# Side-chain changes in an antibody Fv modeled against a DUF4258 protein

The starting design was an antibody Fv positioned against a DUF4258 domain-containing protein from *Candidatus* Methanoperedens nitroreducens.

Target: MDFDCSQHAEMKLKERKISKSEAEDIIKNPESVFLDIETGNLVAVGERKSRPGHRLIIVYSSGERIKLITVIDTSRMEIIKMREKRGRWVRIK

Starting design: VH: EVQLQESGPSLVKPSQTLSLTCSVTGDSSTVVLINWIRKFPGNKLEYMGYIFLDIPPIYNPSLESRISITRDTSKNQYYLQLNSVTTEDTATYFCARRDVLTLEIYWGQGTTLTVSS VL: QAVVTQESALTTSPGETVTLTCRSSTGAITDGTNVNWVQEKPDHLFTGLIGGTSNRIPGVPARFSGSLIGDKAALTITGAQTEDEAIYFCALFYSGTYVFGGGTKLTVL

A model of the two together, with the target as the first chain:
């Protein structure tokens, strides 16, 4: 799996001390995947193994390569549930 | 190989409803987004809208009052309806199928519609 | 309403590197913006080249690349070939749908 990061994603990974391998692992085996219909990007959600009770939300695109756009570390599942309930995030997996 | 073919009338009178069909063959993907695009005389493209899974279709706001995109999953066909057409709706109409997981996109060959009395 | 602007025409030669640009009236195109590049050849032959601003669609030749240059999106053809003569459109994702630019006619002489 070829994996690139935007400059914004590089900054967020450093700020949250999230390794690229953590993000890659979640993209490979996510709890859920959505299409964000406002941006056209994919969203993978998965448990952050290094911080129990936390999830990573990974915004990416997947063409010839996987391009990481941004990451969010959250312990609040309401954010995920609300985006899906409002129809912005359409579940794929 | 995925193939898309648009079909419908080549001539429609003003005030009538345009109805077009996009037939998709060879598609094994389950997570596809079907776009409708038109190309005007003068080579301008306009994105019209899309249908994706079970969500309500998303339309270009400029067309929202006149457009309907629907599908028949058993036939793998997608439909465009445009009400109250005028001569400004004369264009070549395309459907395009995007695999949202891979970004692969296939365009149909287009079908030309003339709106004339 | 967003207006997306592209060069109307560019001329290059085989083997040269050429860059096409795409600008939005609503502001800078940024890392999170979803930009698509599409090639049109004669007889309405449309081919998707780039999605997600810089992600090459599978099967597209490696000479095509997408990027951001300043506040614009760019399509670069490194080592243009005669078969690259075509019209190139960018499409910017805006307010839930795409807005197309006017297209750039690329001539390869």
């Amino acid at each position: 799996m070829d994996f690139d990061c935007s400059q914004h994603a590089e900054m967020k990974l450093k700020e949250r001390k999230i390794s690229k391998s953590e993000a890659e692992d979640i993209i490979k085996n996510p709890e859920s995947v959505f299409l964000d219909i406002e941006t056209g990007n994919l969203v993978a959600v998965g448990e952050r193994k290094s911080r129990p009770g936390h999830r990573l939300i990974i915004v990416y695109s997947s063409g010839e390569r996987i391009k990481l756009i941004t990451v969010i570390d959250t312990s609040r599942m309401e954010i995920i549930k609300m985006r899906e309930k409002r129809g912005r995030w359409v579940r794929i997996k | 190989e995925v193939q898309l073919q648009e079909s419908g009338p080549s001539l429609v009178k003003p005030s009538q409803t345009l109805s077009l069909t996009c037939s998709v063959t060879g598609d094994s993907s389950t997570v596809v987004l079907i776009n409708w695009i038109r190309k005007f005389p003068g080579n301008k493209l306009e994105y019209m809208g899309y249908i994706f899974l079970d969500i309500p279709p998303i339309y270009n706001p400029s067309l929202e009052s006149r457009i309907s995109i629907t599908r028949d999953t058993s036939k793998n066909q997608y439909y465009l309806q445009l009400n109250s057409v005028t001569t400004e709706d004369t264009a070549t109409y395309f459907c395009a199928r995007r695999d949202v997981l891979t970004l692969e996109i296939y365009w149909g060959q287009g079908t030309t519609l003339t709106v004339s009395s | 309403q967003a207006v997306v602007t592209q060069e109307s025409a560019l001329t290059t030669s085989p083997g040269e590197t050429v860059t096409l640009t795409c600008r939005s009236s609503t502001g800078a195109i940024t890392d999170g913006t979803n930009v698509n590049w599409v090639q049109e050849k004669p007889d309405h032959l449309f081919t998707g080249l780039i999605g997600g601003t810089s992600n090459r669609i599978p099967g597209v030749p490696a000479r095509f690349s997408g990027s951001l240059i300043g506040d614009k999106a760019a399509l670069t053809i490194t080592g243009a070939q005669t078969e690259d003569e075509a019209i190139y459109f960018c499409a910017l994702f805006y307010s839930g749908t795409y807005v197309f630019g006017g297209g750039t006619k690329l001539t390869v002489l």

All complexes were modeled, and every binding outcome drawn from them is a prediction, not a measurement. Numbering is sequential along each chain; binder residues are marked VH or VL, and unmarked residues are the target's.

VH Val31, Phe52 and Ile55 covered a hydrophobic patch formed by Leu35, Ile37, Val90 and Ile92. CDR-H3 and CDR-L2 met the Ser62–Glu64 loop, while VL Asn34 and Phe93 engaged the Ile37–Thr39 loop. Each design was made from, and compared with, the best one so far, called the parent.

## 1. VH Tyr50Val

VH Tyr50, in CDR-H2, only grazed Ile37. With valine there, the design matched the parent in silico and was not kept. Valine made no stable target contact, suggesting that the ring had contributed little.

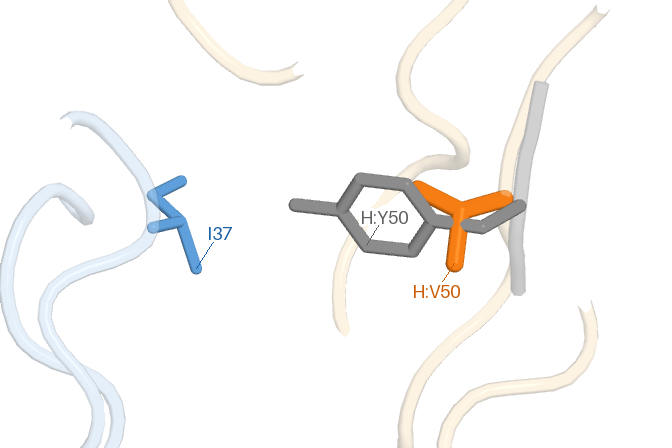
VH Tyr50Val near Ile37, with the old side chain gray, the new one orange and target residues blue. In every panel, a dashed line is a polar contact in that particular model; some don't hold up in repeat predictions, and the text doesn't count them.

## 2. VH Phe52Met

VH Phe52, in CDR-H2, lay against the strand residues Leu35, Val90 and Ile92. The methionine design underperformed in silico. It retained only Leu35, probably because a narrow, flexible chain could not span the patch as the ring did.

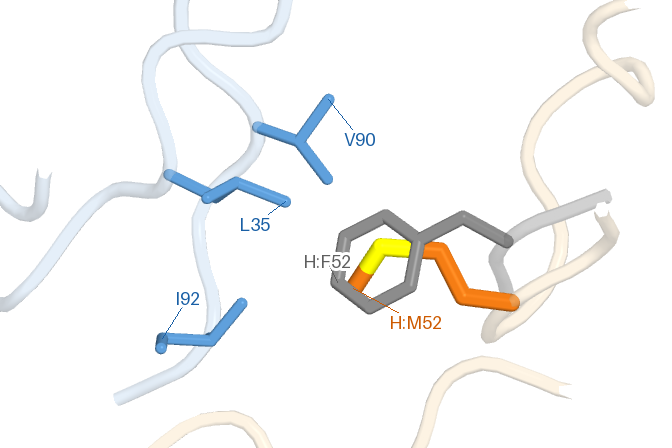
VH Phe52Met with Leu35, Val90 and Ile92.

## 3. VH Tyr50Leu

Leucine replaced VH Tyr50 and its marginal contact with Ile37. In silico, performance was level with the parent, which was retained. Leucine had no lasting target contact. VH Ile58 reached Ile37 and VL Ser95 formed a main-chain hydrogen bond with Glu38, without evident benefit.

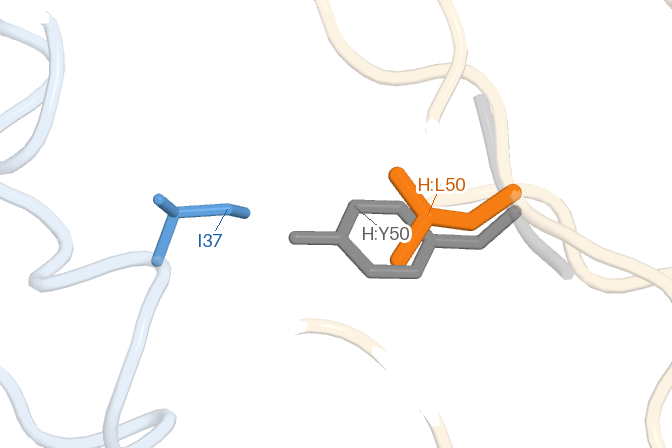
VH Tyr50Leu near Ile37.

## 4. VH Leu103His

VH Leu103, in CDR-H3, rested on Ser62 and Gly63. Histidine caused the design to underperform by a wide margin in silico. The complex could not be modeled reliably, so contacts offered no explanation; a rigid, polar ring may fit this loop poorly.

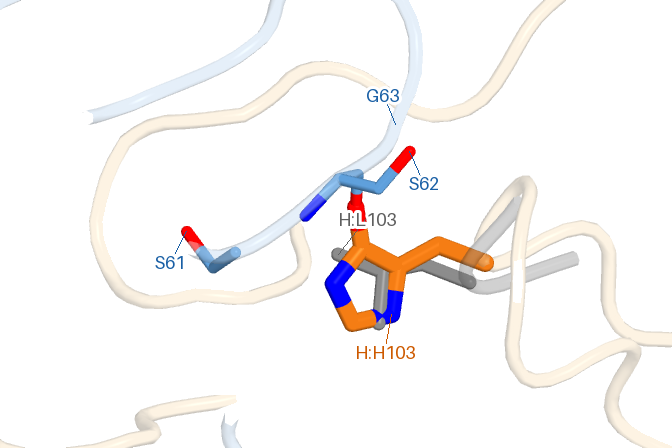
VH Leu103His with Ser61, Ser62 and Gly63.

## 5. VH Ile55Phe, VH Val100Leu and VL Gly32Tyr

VH Ile55 packed against Ile37 and Val90, VH Val100 skimmed Leu35, Leu42 and Ile92, and VL Gly32 brushed Asn41 and Ile69. The combined design greatly underperformed in silico, and its placement was uncertain. Every change added bulk, making crowding plausible, but none could be singled out.

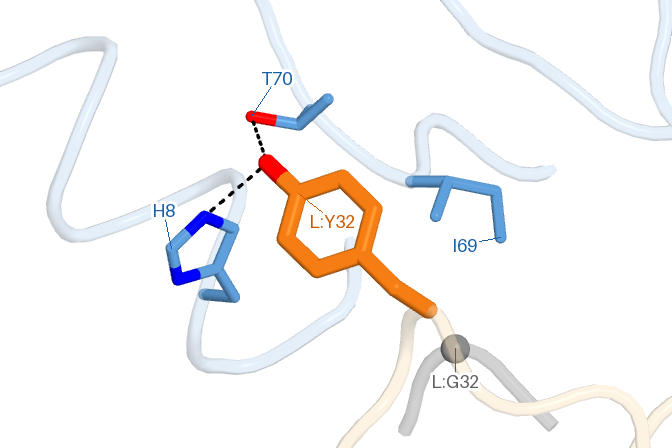
VL Gly32Tyr with His8, Ile69 and Thr70.

## 6. VL Asn34Gly

VL Asn34, in CDR-L1, hydrogen-bonded to the Thr39 backbone. In silico, the glycine design underperformed severely. No dependable binding mode emerged. Removing the amide may have cost an anchor while also loosening the CDR.

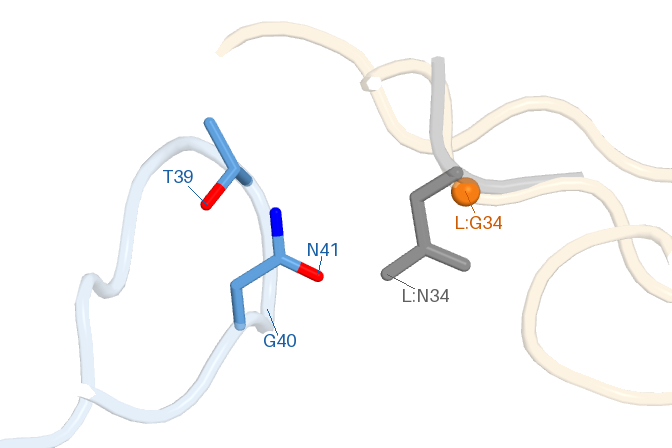
VL Asn34Gly with Thr39, Gly40 and Asn41.

## 7. VH Val31His

VH Val31, in CDR-H1, contacted Ile92. The histidine design performed comparably to the parent in silico and was set aside. Histidine still met Ile92, and the VL Gly52 backbone gained a hydrogen bond to Lys67. The position appeared to accept either shape.

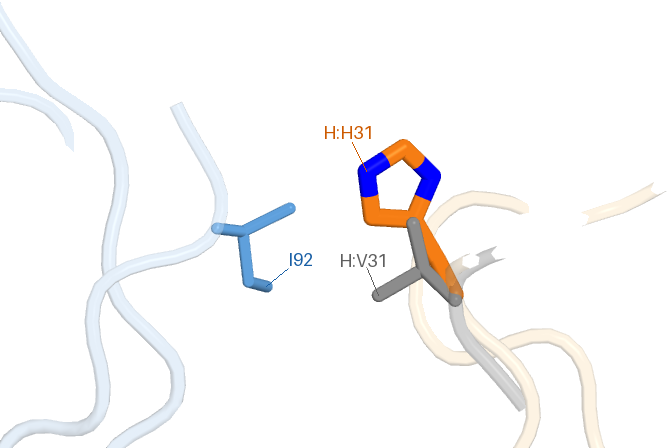
VH Val31His with Ile92.

## 8. VH Leu33Phe, VL Thr33Ser and VL Tyr98Trp

VH Leu33 lightly touched Leu35, whereas VL Thr33 and Tyr98 had no persistent target contacts. Together, the changes underperformed in silico. VH Phe33 packed against Leu35, but neither new VL residue engaged the target. VL Asp31 left Ser6, and CDR-L2 lost hydrogen bonds to the Glu64 and Arg65 backbones. An indirect shift in VL was possible, though its source was not isolated.

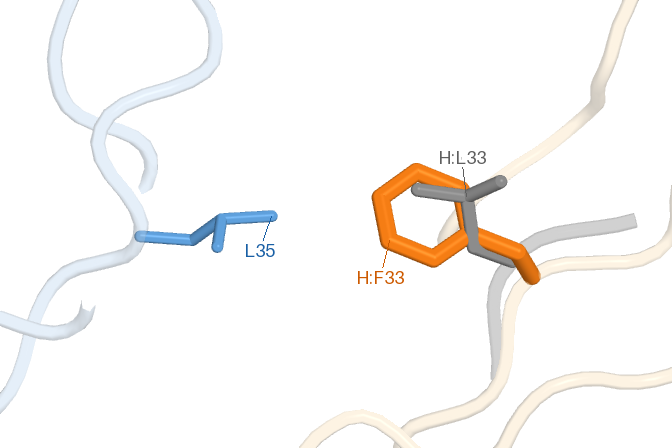
VH Leu33Phe with Leu35.

## 9. VH Leu33Phe, VH Arg98Tyr and VL Ser95Arg

The change at VH Leu33, beside Leu35, was now combined with changes at VH Arg98 and VL Ser95, neither in steady contact with the target. This design outperformed the parent in silico and replaced it.

VH Phe33 and Val100 both packed against Leu35, VL Arg95 grazed Glu38, and VH Tyr98 made no stable contact. The VL Gly32 backbone and VL Asn34 gained hydrogen bonds to Asn41, while CDR-L2 gave up some contacts with Glu64 and Arg65. The gains presumably outweighed the losses. Since VH Phe33 also appeared in design 8, credit belonged only to the combination.

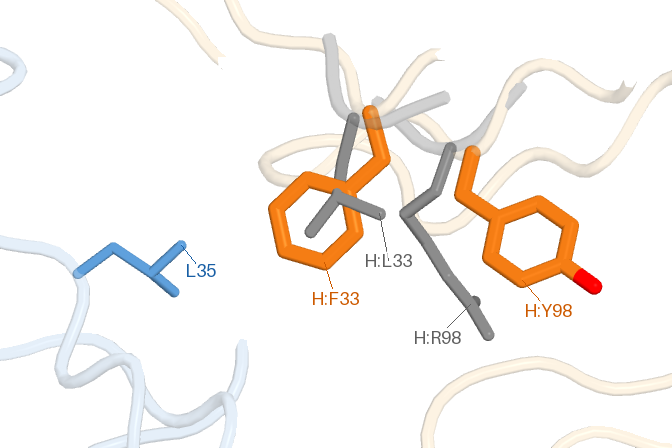
VH Leu33Phe and VH Arg98Tyr with Leu35.

## 10. VH Leu101Val

In the new parent, the backbone of VH Leu101, in CDR-H3, hydrogen-bonded to Ser62 and to the Gly63 main chain. Shortened to valine, it gave a design that outperformed in silico and became the parent. Those bonds persisted, and VL Asn55 lost one to the Ser62 backbone. The contacts did not explain the gain, although a β-branched residue might steady the loop.

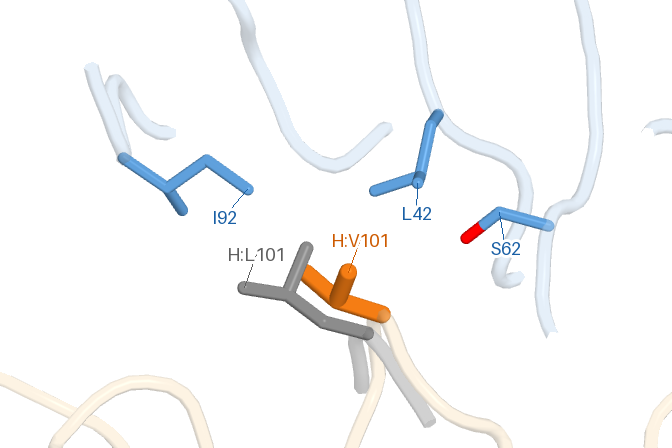
VH Leu101Val with Leu42, Ser62 and Ile92.

## 11. VL Asn55Thr

VL Asn55, in CDR-L2, lay on Gly63 and hydrogen-bonded to the Glu64 backbone. With threonine, the design underperformed in silico. The new residue only brushed Ser62, Gly63 and Glu64; its hydroxyl probably lacked the amide's reach.

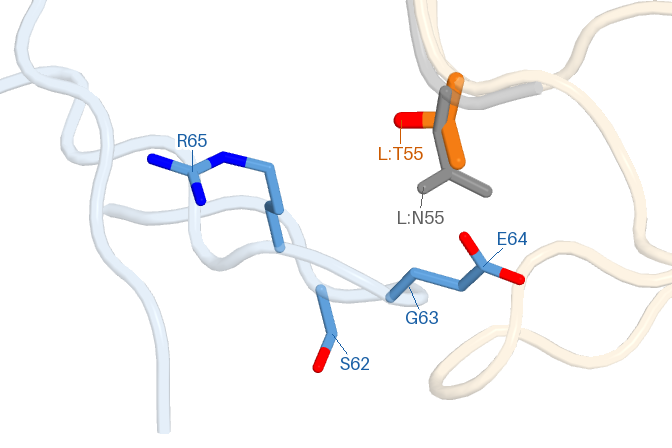
VL Asn55Thr with Ser62, Gly63, Glu64 and Arg65.

## 12. VL Phe93Tyr

VL Phe93, in CDR-L3, covered Ile37, Glu38, Thr39 and Gly40. The tyrosine design underperformed sharply in silico. Its ring kept only Ile37 and Glu38, VL Asn34 lost its bond to Thr39, and VL Asp31 lost its packing on Ser6 and its bond to Lys67. The added hydroxyl likely found no room and displaced the neighboring contacts.

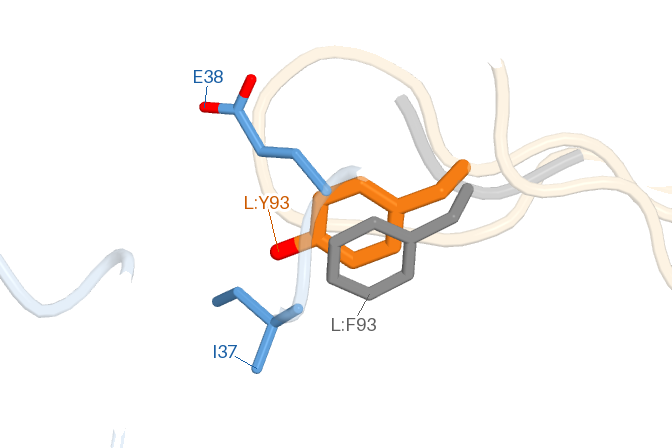
VL Phe93Tyr with Ile37 and Glu38, the old binder laid onto the new pose.

## 13. VH Phe52Met

This change was repeated in the current parent, where VH Phe52 still bridged Leu35, Val90 and Ile92. Here it underperformed heavily in silico. Methionine again reached only Leu35, supporting a need for the broad aromatic face.

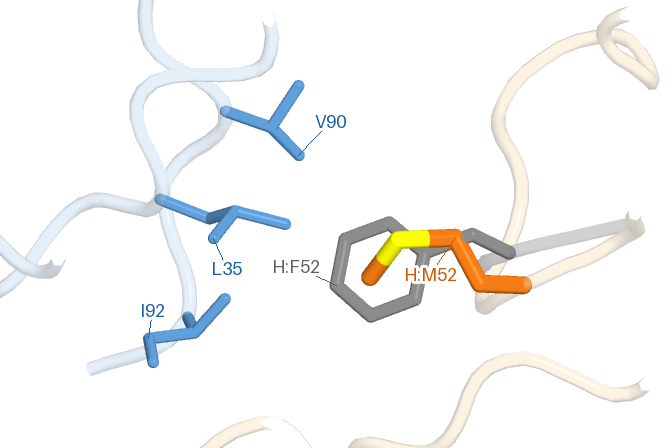
VH Phe52Met with Leu35, Val90 and Ile92.

## 14. VH Val101Leu, VL Asp31Glu and VL Gly96Ser

VH Val101 bonded through its backbone to Ser62 and Gly63, VL Asp31 touched Ser6 and bonded through its backbone to Lys67, and VL Gly96 skimmed Ile37 and Glu38. The resulting design underperformed in silico.

VH Leu101 packed against Leu42 but lost the Gly63 bond, VL Glu31 kept only Ser6, and VL Asn55 lost its bond to Glu64. VL Ser96 hydrogen-bonded to the Ile37 backbone, and VH Ile55 reached Ile37. Given design 10, the return to leucine probably contributed, but the VL changes were not tested separately.

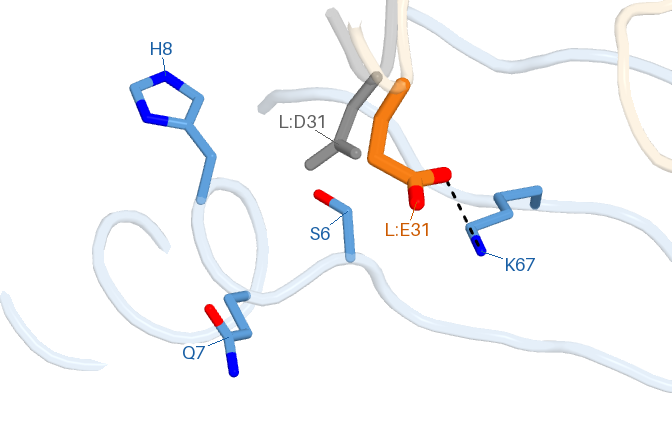
VL Asp31Glu with Ser6, Gln7, His8 and Lys67.

## 15. VH Tyr50Ser

VH Tyr50 still made only glancing contact with Ile37. The serine design outperformed the parent in silico and was carried forward. Serine had no steady target contact, but VH Phe33 and Ile58 closed onto Ile37 as VL Phe93 left it, and VL Arg95 formed a main-chain hydrogen bond with Glu38.

A small residue may have let its neighbors approach. Valine and leucine had been neutral in an earlier parent lacking VH Phe33 and VL Arg95, so the benefit could depend on serine, on that background, or on both.

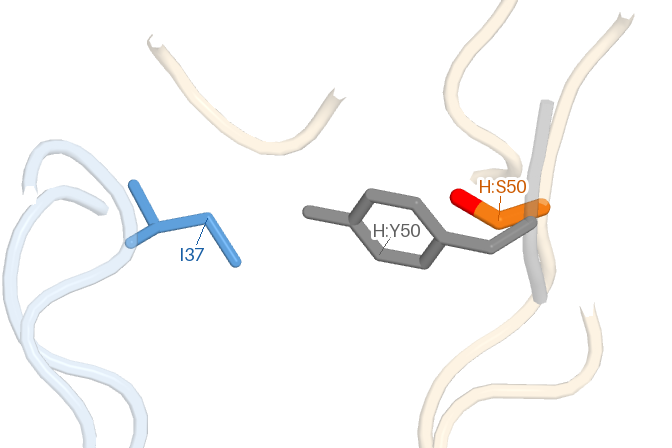
VH Tyr50Ser near Ile37.

## 16. VL Gly52Lys

VL Gly52, in CDR-L2, made slight contact with Lys67. Introducing lysine produced a design that underperformed substantially in silico. VL Lys52 hydrogen-bonded to Asn41 and packed against Ser61, while VL Asp31 exchanged its backbone bond to Lys67 for packing and a salt bridge. VL Asn34 lost its bonds to both Thr39 and Asn41, suggesting that the long side chain had displaced a more valuable interaction.

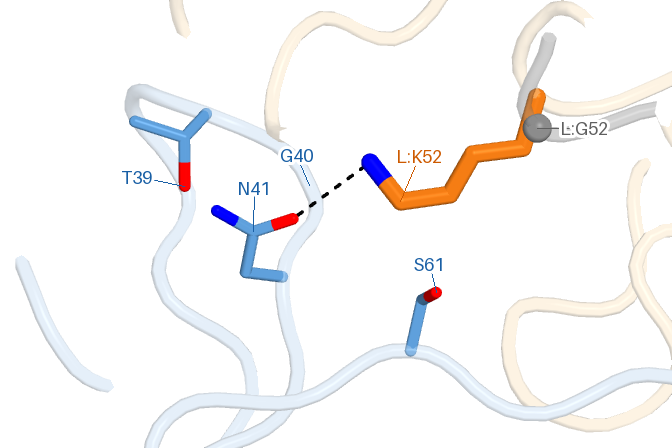
VL Gly52Lys with Thr39, Gly40, Asn41 and Ser61.

## The final design and what the predictions favored

Design 15 was the best overall and far outperformed the starting design in silico. It carried VH Leu33Phe, Tyr50Ser, Arg98Tyr and Leu101Val, together with VL Ser95Arg, which formed a salt bridge with Glu38 in the confidently modeled final complex.

Final design: VH: EVQLQESGPSLVKPSQTLSLTCSVTGDSSTVVFINWIRKFPGNKLEYMGSIFLDIPPIYNPSLESRISITRDTSKNQYYLQLNSVTTEDTATYFCARYDVVTLEIYWGQGTTLTVSS VL: QAVVTQESALTTSPGETVTLTCRSSTGAITDGTNVNWVQEKPDHLFTGLIGGTSNRIPGVPARFSGSLIGDKAALTITGAQTEDEAIYFCALFYRGTYVFGGGTKLTVL

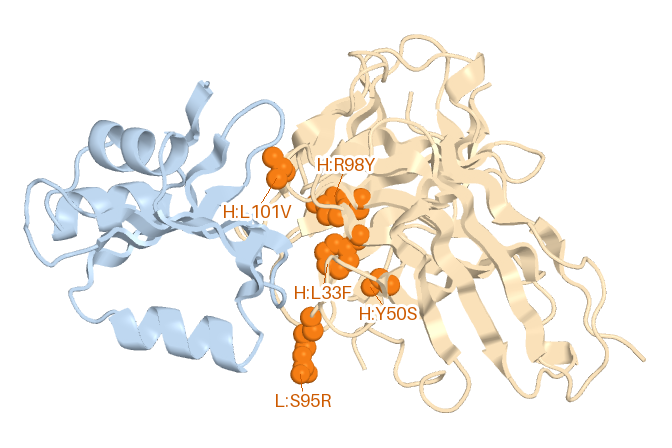
The whole final complex, with the target pale blue, the binder pale orange and side chains differing from the start as orange spheres.

The predictions favored broad hydrophobic cover of Leu35, Ile37, Val90 and Ile92, with phenylalanine at VH 52 supported by VH Phe33, Ile55, Ile58 and Val100. Serine at VH 50 suited this arrangement, and VH 31 tolerated valine or histidine.

Along the target's loops, the models preferred close fit and hydrogen bonds, often to the backbone. VL Asn34 supplied an amide for Thr39 and Asn41, and VL Asn55 one for Glu64. VL Phe93 provided a nonpolar ring over Thr39 and Gly40, while aliphatic VH Val101 and Leu103 suited Ser62 and Gly63. VH Phe33, VH Tyr98 and VL Arg95 were supported only as a set.

The predictions disfavored methionine at VH 52, histidine at VH 103, tyrosine at VL 93, lysine in place of VL Gly52, and shortening either VL Asn34 or Asn55. New contacts did not compensate when the hydrogen bond from VL Asn34 to Thr39 was lost.